The target was a bacterial protein annotated as the cytotoxic translational repressor of a toxin-antitoxin stability system, possibly a single domain of it.

Target sequence: MWHLNKVTASFTAHLPRAAQNNFDTFQNAIHNLGIHPRDAAQMLGSADYKRLGTSDQYQIRLSGSERATFLVDTATRTVTILQVGGHT

The site was largely helical. The target's D24, N28, N32 and D39 offered polar partners, while its A29, L33 and M43 offered nonpolar surface. The binder was a nanobody of 120 residues, numbered sequentially along the chain rather than by an antibody scheme.

Starting design: QVQLQESGGGLVQAGGSLRLSCAASGSTSGIKFMDWDRQAPGKQRELVATINNNGNTYYADSVKGRFTISRDNAKNTVYLQMNSLKPEDTAVYYCNALVRRGSNEYEYYWGQGTQVTVSS

In silico complex, binder last:
């Protein structure tokens, strides 16, 4: 069962409503359904789940201009939210 | 504040089909997704399928291609069409809903469950 940790997450101050709704779907799918973050991203439709470089850091698209980044630790089955909103 | 009523469970032979229904009532305007979970005796509960209010779906690998989740928004009802049933599909099936009550306030509701038994 996968878990979500957002204790140290950074949220963009002016996150658009569509992006907030998509992040809420993503986090609550992990929290309530206990599924892998790739599977939770499927509930967003076209979320573009991808790894960033060679690290355990991953990204999803929340909207056209907004992203969330997170760590995926398979050993502990924990998703650690890093940043919600913004894009790079 | 949301009540979930499952129906359609029963006994069926392997290879058979069943359709489960889950009617949501009460304060349903905040529902963000609904899902079917199952729990067999002595096993952990597992997600079967989920559908959000935009119609996006997810299926567990064990049921892909055999089960279809759908909804009727006018009736606040979700369905699980279960085809090509196997004995390992035997479980209590729960309907669930994630409901938004306010900014950053979410509640997750469980139904009472309906038994599905697949005989070999």
């Amino acid at each position: 069962m996968w878990h979500l940790n957002k204790v140290t997450a950074s949220f963009t101050a002016h996150l658009p409503r569509a992006a907030q709704n998509n992040f809420d779907t993503f986090q609550n799918a992990i929290h309530n359904l206990g599924i892998h973050p790739r599977d939770a991203a499927q509930m967003l439709g076209s979320a573009d789940y991808k790894r960033l470089g060679t690290s355990d850091q991953y990204q999803i698209r929340l909207s056209g201009s907004e992203r969330a980044t997170f760590l995926v630790d398979t050993a502990t089955r924990t998703v650690t939210i890093l940043q919600v909103g913004g894009h790079t | 504040q949301v009540q979930l009523q499952e129906s359609g469970g029963g006994l069926v032979q392997a290879g058979g089909s069943l359709r489960l229904s889950c009617a949501a009532s009460g304060s349903t305007s905040g529902i963000k997704f609904m899902d079917w979970d199952r729990q067999a005796p002595g096993k952990q509960r597992e997600l079967v399928a989920t559908i959000n209010n935009n119609g996006n779906t997810y299926y567990a690998d064990s049921v892909k291609g055999r089960f279809t989740i759908s909804r009727d928004n006018a009736k606040n009802t979700v369905y699980l069409q279960m085809n090509s049933l196997k004995p390992e599909d035997t479980a209590v099936y729960y309907c669930n809903a994630l409901v938004r009550r306010g900014s950053n306030e979410y509640e997750y509701y469980w139904g009472q469950g309906t038994q599905v038994t697949v005989s070999s």

At the outset, the binder's F33 in CDR1 lay against the target's N28, A29, L33 and M43. CDR2 gathered around the target's M43 and D39, and CDR3 reached its D24, N28, N32 and L33. All structures and binding outcomes here were computed, not measured. Each variant was built on the best design so far, called the baseline, and compared with it.

## Variant 1: Y58L+Y108K

According to the prediction, Y58L+Y108K bound about as well as the baseline and was not kept. In CDR2, leucine gave up the tyrosine's hydrogen bond to the target's D39 but packed against its I35, D39 and M43. In CDR3, Y108 had rested on the target's N32 and L33, which lysine only grazed. The tie could have concealed opposing effects.

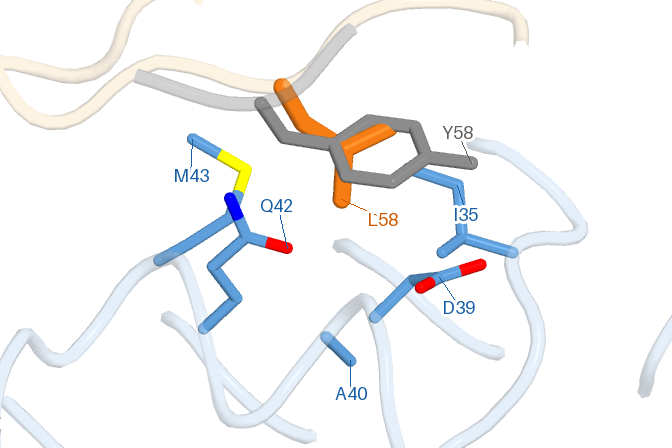
Y58L near the target's I35, D39 and M43, with the old side chain gray, the new one orange and target residues blue. In every panel, a dashed line is a polar contact in that particular model; a bond that most other predictions lack is treated as absent in the text.

## Variant 2: F33R+Y108F

F33R+Y108F greatly impaired predicted binding. No reliable complex emerged, so the new contacts were unknown. Arginine put a charge where F33 had covered a largely nonpolar patch, a plausible liability, though the loss of the hydroxyl at binder position 108 may also have mattered.

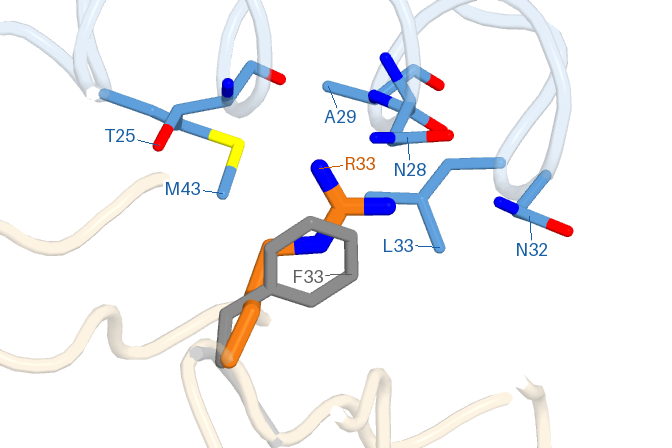
F33R overlaid on the baseline pose, near the target's N28, A29, L33 and M43.

## Variant 3: Y58P+Y106A

The Y58P+Y106A variant showed sharply reduced binding in the model, with no dependable placement. The swaps removed two rings that had hydrogen-bonded to target aspartates, Y58 to D39 and CDR3's Y106 to D24. Proline may also have distorted the binder's backbone.

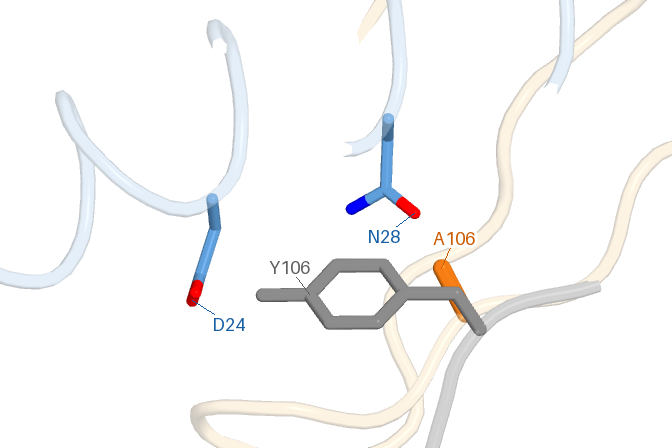
Y106A overlaid on the baseline pose, beside the target's D24 and N28.

## Variant 4: Y58P+Y108L

Against the baseline, Y58P+Y108L was predicted to be far weaker, and its position on the target was uncertain. Proline again could not supply the hydrogen bond to the target's D39, but its effect was inseparable from that of replacing the ring beside the target's N32 and L33 with leucine.

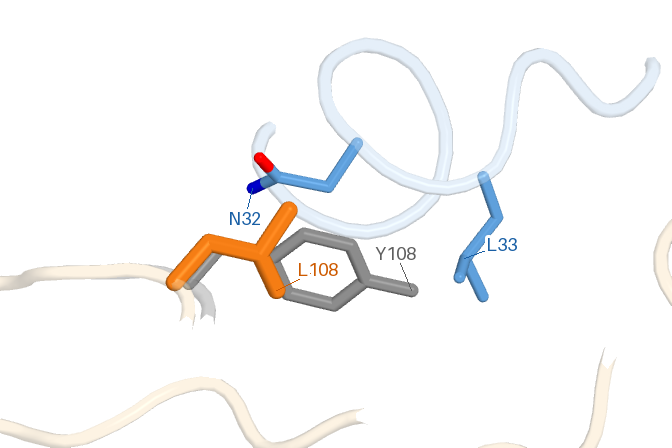
Y108L overlaid on the baseline pose, beside the target's N32 and L33.

## Variant 5: Y58K+Y108L

With Y58K+Y108L swapped in, the nanobody ended up a much weaker predicted binder. Lysine might in principle have paired with the target's D39, but no credible complex formed to show it. Losing both aromatic surfaces may have outweighed any attraction.

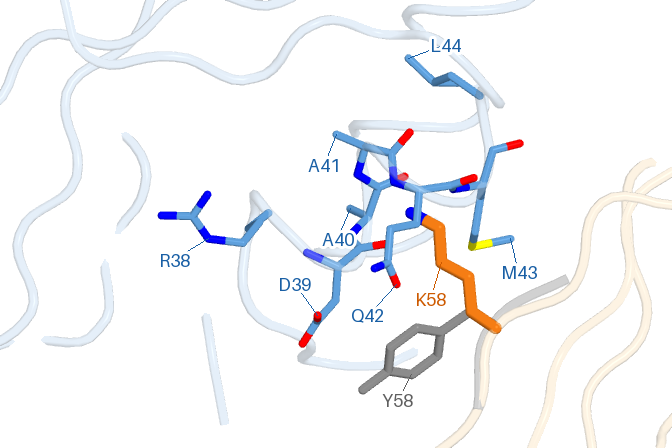
Y58K overlaid on the baseline pose, near the target's D39, Q42 and M43.

## Variant 6: Y106W

Y106W was expected to weaken the complex greatly. The tyrosine had packed against the target's D24 and N28 and hydrogen-bonded to D24. Tryptophan, bulkier and lacking the hydroxyl, yielded no trustworthy pose, suggesting that this baseline relied on the tyrosine's bond or fit.

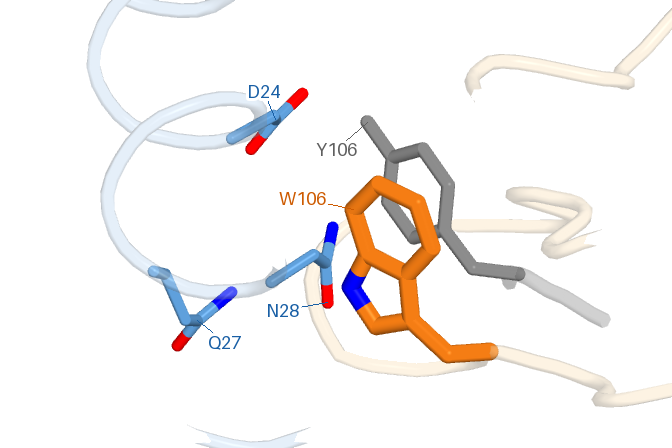
Y106W beside the target's D24, Q27 and N28.

## Variant 7: F33L+Y106N

By the prediction, F33L+Y106N bound worse than the baseline, and no arrangement was convincing. Leucine kept binder position 33 nonpolar and asparagine kept position 106 polar, but both were smaller, and perhaps covered too little of the surface around the target's N28.

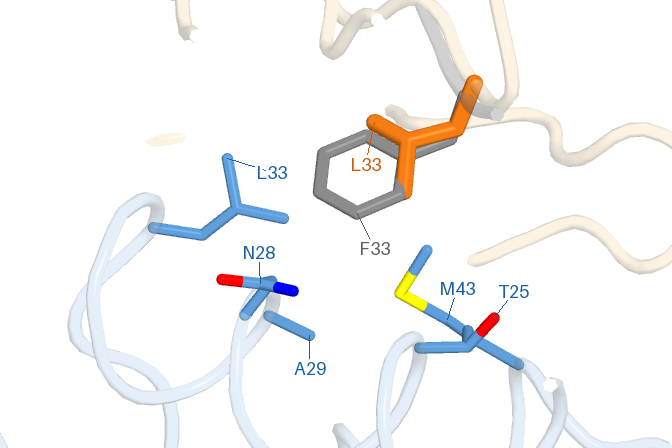
F33L overlaid on the baseline pose, near the target's N28, A29, L33 and M43.

## Variant 8: D35T+T50K

Introduced together, D35T+T50K severely impaired computed binding and left the pose unresolved. The binder's D35 in CDR1 and T50 in CDR2 had both touched the target's L33, and T50 also its M43. A long, charged lysine seemed ill suited to that nonpolar spot, although neither swap was tested alone.

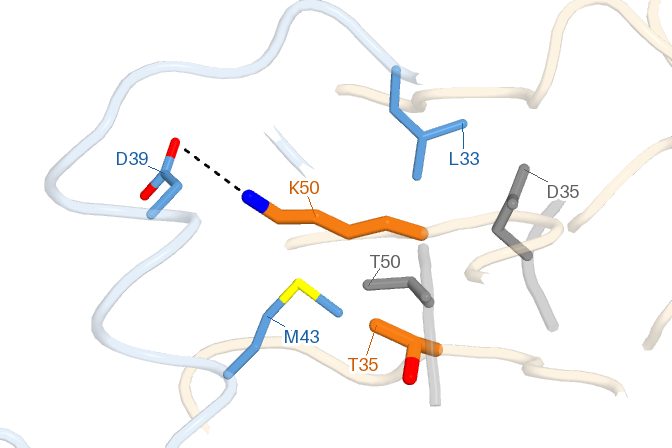
T50K and D35T near the target's L33, D39 and M43.

## Variant 9: Y108K

The Y108K variant showed greatly improved predicted binding and became the baseline. Where tyrosine had leaned on the target's N32 and L33, lysine hydrogen-bonded to the N32 backbone, an interaction suited to its flexible chain and terminal amine.

Other binder residues adjusted. Y106 moved its hydrogen bond from the target's D24 to N28, L98 gained packing on the target's N32, and N52 on its M43, while framework residue L47 left the target's L33. In hindsight, Y58L had probably cancelled this benefit in variant 1.

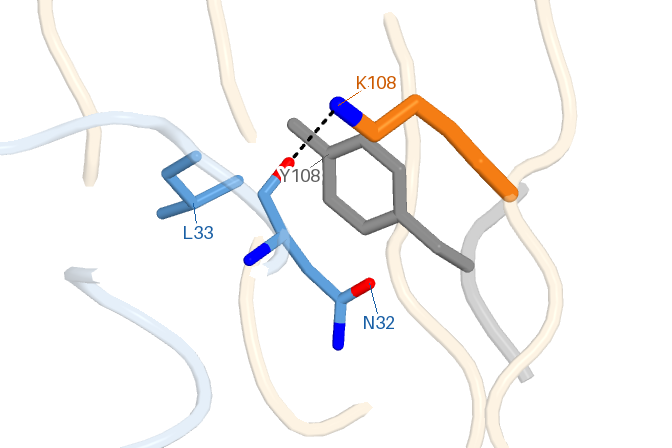
Y108K beside the target's N32 and L33.

## Variant 10: F33Y+Y58N

Relative to the new baseline, F33Y+Y58N was computed to be far weaker and could not be placed reliably. F33 had been nestled among the target's T25, N28, A29, L33 and M43, and Y58 had covered its I35, D39 and M43. Both swaps added polarity where packing appeared to matter, and either could have been responsible.

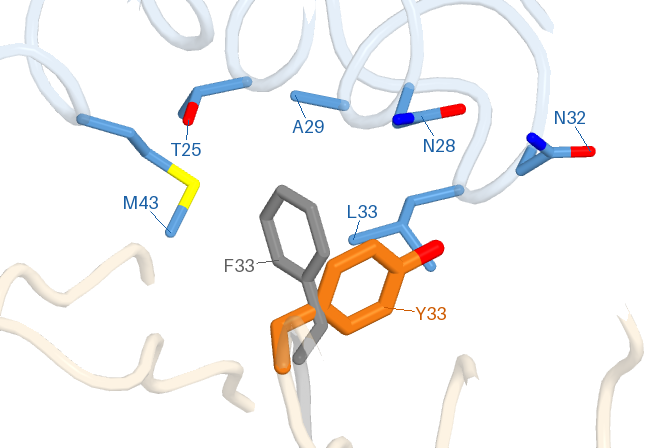
F33Y overlaid on the baseline pose, among the target's T25, N28, A29, L33 and M43.

## Variant 11: K32L+Y106W

With K32L+Y106W, the nanobody became a stronger predicted binder, and both swaps were carried forward. In CDR1, K32 had made no lasting contact, whereas leucine packed against the target's N28. Tryptophan gave up the tyrosine's hydrogen bond to that asparagine but spread across both it and the target's D24.

The same tryptophan had fared badly in variant 6. Its value therefore seemed to depend on the binder's K108, its L32 or both.

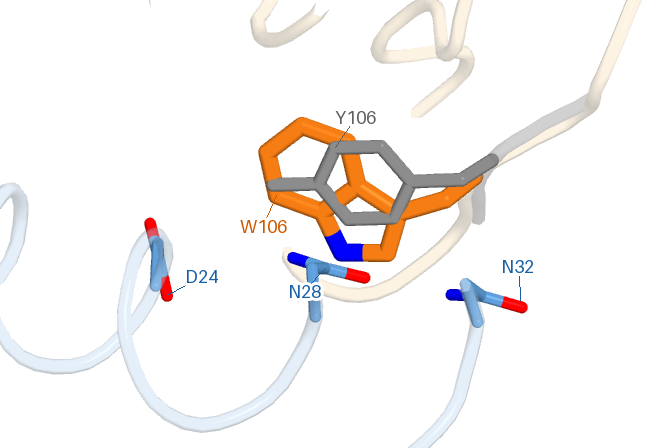
Y106W near the target's D24, N28 and N32.

## Variant 12: T57L

T57L was expected to leave the complex essentially unchanged and was not retained. At this CDR2 position, threonine and leucine alike only brushed the target's M43, so the added nonpolar bulk apparently found nothing to cover.

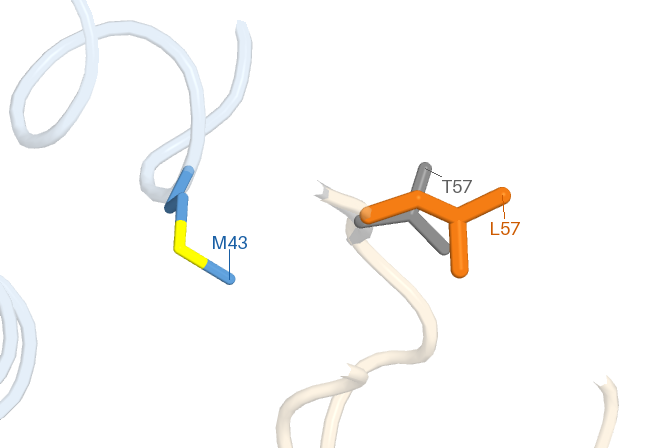
T57L near the target's M43.

## Variant 13: N52D+L98F

According to the prediction, N52D+L98F bound far worse than the baseline. In CDR2, N52 had hydrogen-bonded to the backbone of the target's M43. Aspartate, which lacks the amide donor, lost that bond and kept only marginal contact.

In CDR3, phenylalanine still packed on the target's N28 and N32, but the binder's K108 lost its backbone bond, and its L32 and D35 lost their packing. The missing donor, crowding by the ring, or both could have been the cause.

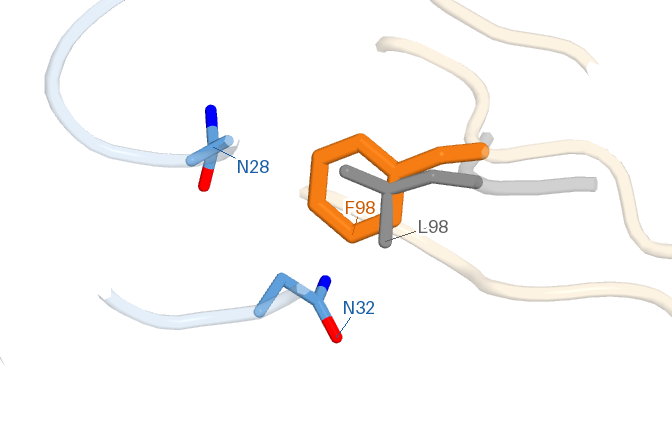
L98F beside the target's N28 and N32.

## Variant 14: T50Y+L98Y

T50Y+L98Y greatly impaired modelled binding, leaving no well-defined complex. The binder's T50 had fitted against the target's L33 and M43, and its L98 against N28 and N32. Two large rings may have overfilled these spaces.

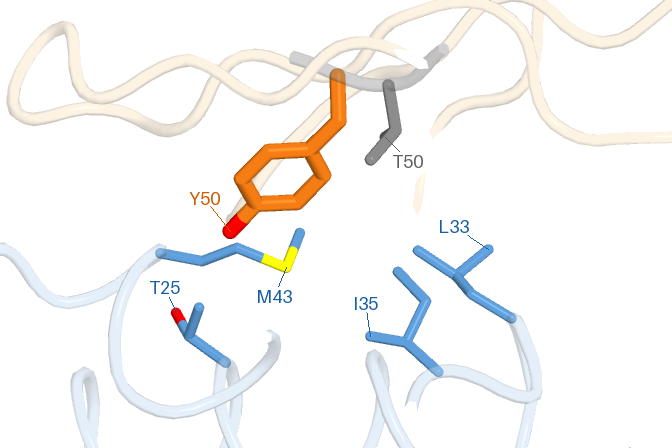
T50Y near the target's T25, L33, I35 and M43.

## Variant 15: L98M

The L98M variant showed reduced predicted binding, although methionine touched the same target residues, N28 and N32. Contacts elsewhere were reshuffled: the binder's L32 shifted from the target's N28 to D24, and its N52 stopped packing on M43, while its K108 gained a hydrogen bond to N32. These changes did not clearly explain the loss, though leucine's branched shape may have fitted better.

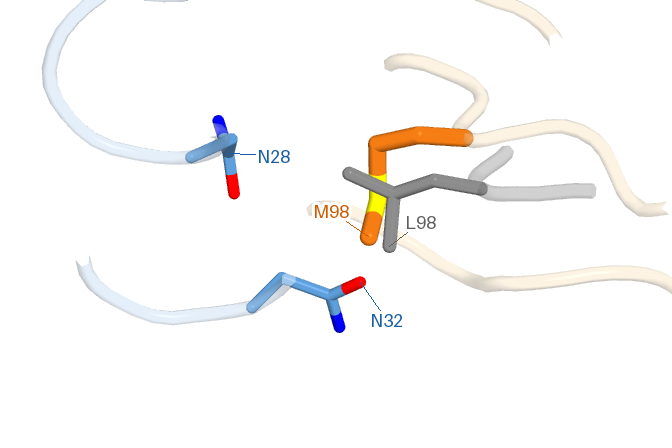
L98M beside the target's N28 and N32.

## Variant 16: L32V+N52G

Compared with the baseline, L32V+N52G was predicted to be weaker. The shorter valine no longer reached the target's N28, and glycine lost the hydrogen bond and packing at the target's M43. The binder's N54 took up a bond to the M43 backbone, apparently without making up the difference.

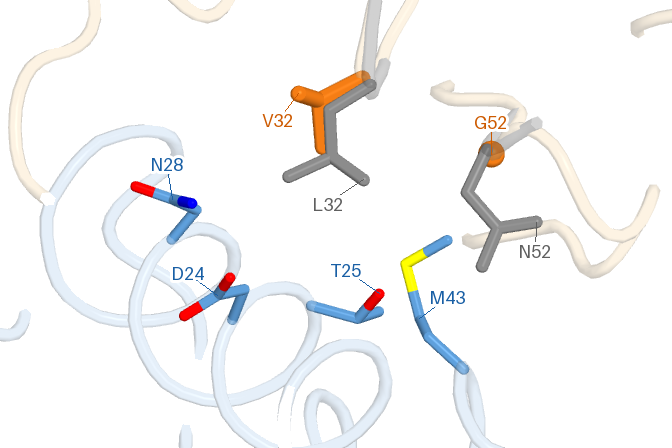
N52G and L32V near the target's D24, T25, N28 and M43.

## Variant 17: N56K+Y58K

With N56K+Y58K in CDR2, the nanobody ended up a far weaker predicted binder, lacking any reliable pose. N56 had packed on the target's M43 and bonded to its backbone, with Y58 covering the adjoining surface. Two lysines were probably poor replacements, despite the target's acidic D39 nearby.

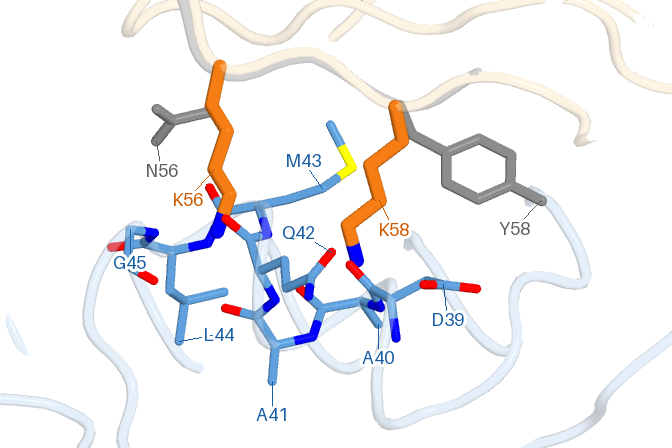
Y58K and N56K overlaid on the baseline pose, near the target's D39, Q42, M43 and L44.

## Variant 18: Y58L

Y58L was expected to weaken the complex greatly. Leucine kept the target's I35 and D39 but lost M43. The binder's D35 and L47 also lost packing, although its L32 gained the target's T25. This isolated swap suggested that nonpolar character was not enough without the tyrosine's breadth, and supported the reading of variant 1.

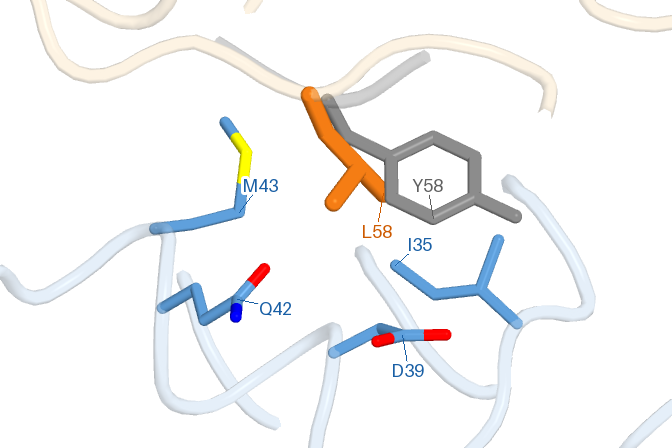
Y58L near the target's I35, D39 and M43.

## Variant 19: D35T+N56Y

According to the prediction, D35T+N56Y bound better than the baseline, and both swaps were kept. Tyrosine traded the asparagine's hydrogen bond to the target's M43 backbone for broader packing across M43, L44 and G45. Threonine only skimmed the target's L33, but removed a charge from beside that nonpolar residue. Either swap could have supplied the gain.

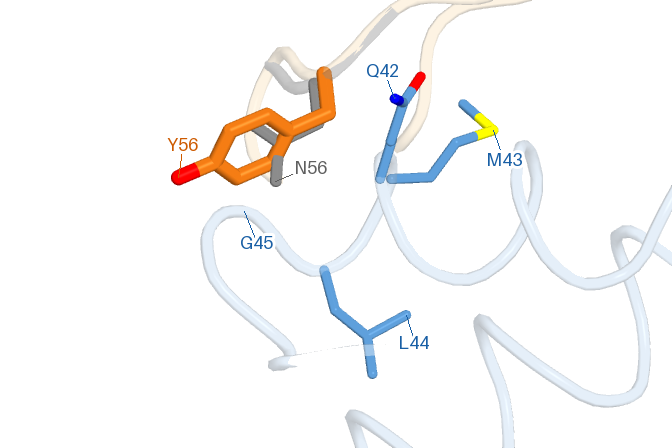
N56Y near the target's M43, L44 and G45.

## What the target favored

The best design overall carried K32L+D35T+N56Y+Y106W+Y108K. It was predicted to bind far better than the starting design, with a confidently modelled interface.

Final design: QVQLQESGGGLVQAGGSLRLSCAASGSTSGILFMTWDRQAPGKQRELVATINNNGYTYYADSVKGRFTISRDNAKNTVYLQMNSLKPEDTAVYYCNALVRRGSNEWEKYWGQGTQVTVSS

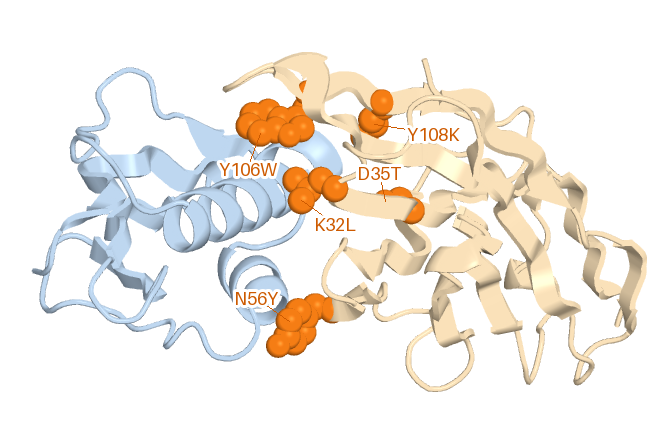
The whole final complex, with the target pale blue, the binder pale orange and side chains that differ from the start as orange spheres.

The predictions favored broad aromatic cover over the target's nonpolar patch: the binder's F33 on A29, L33 and M43, its Y58 across I35, D39 and M43, and its Y56, gained alongside T35, on M43 through G45. Around the target's N28, they favored leucines at binder positions 32 and 98, with tryptophan at 106 only in the company of L32 and K108.

The favored polar anchors bonded to the target's backbone, N52 at M43 and K108 at N32, and Y108K was the clearest single gain. The final model also held a salt bridge from the binder's R100 to the target's D24 and a hydrogen bond from its N104 to the target's K6, neither probed by a swap.

The predictions argued against replacing the binder's F33, N52, Y58 or L98, and against bulk or charge in place of its compact T50. The cautions at 33, 50 and 52 rested on paired swaps, whereas those at 58 and 98 had support from single ones.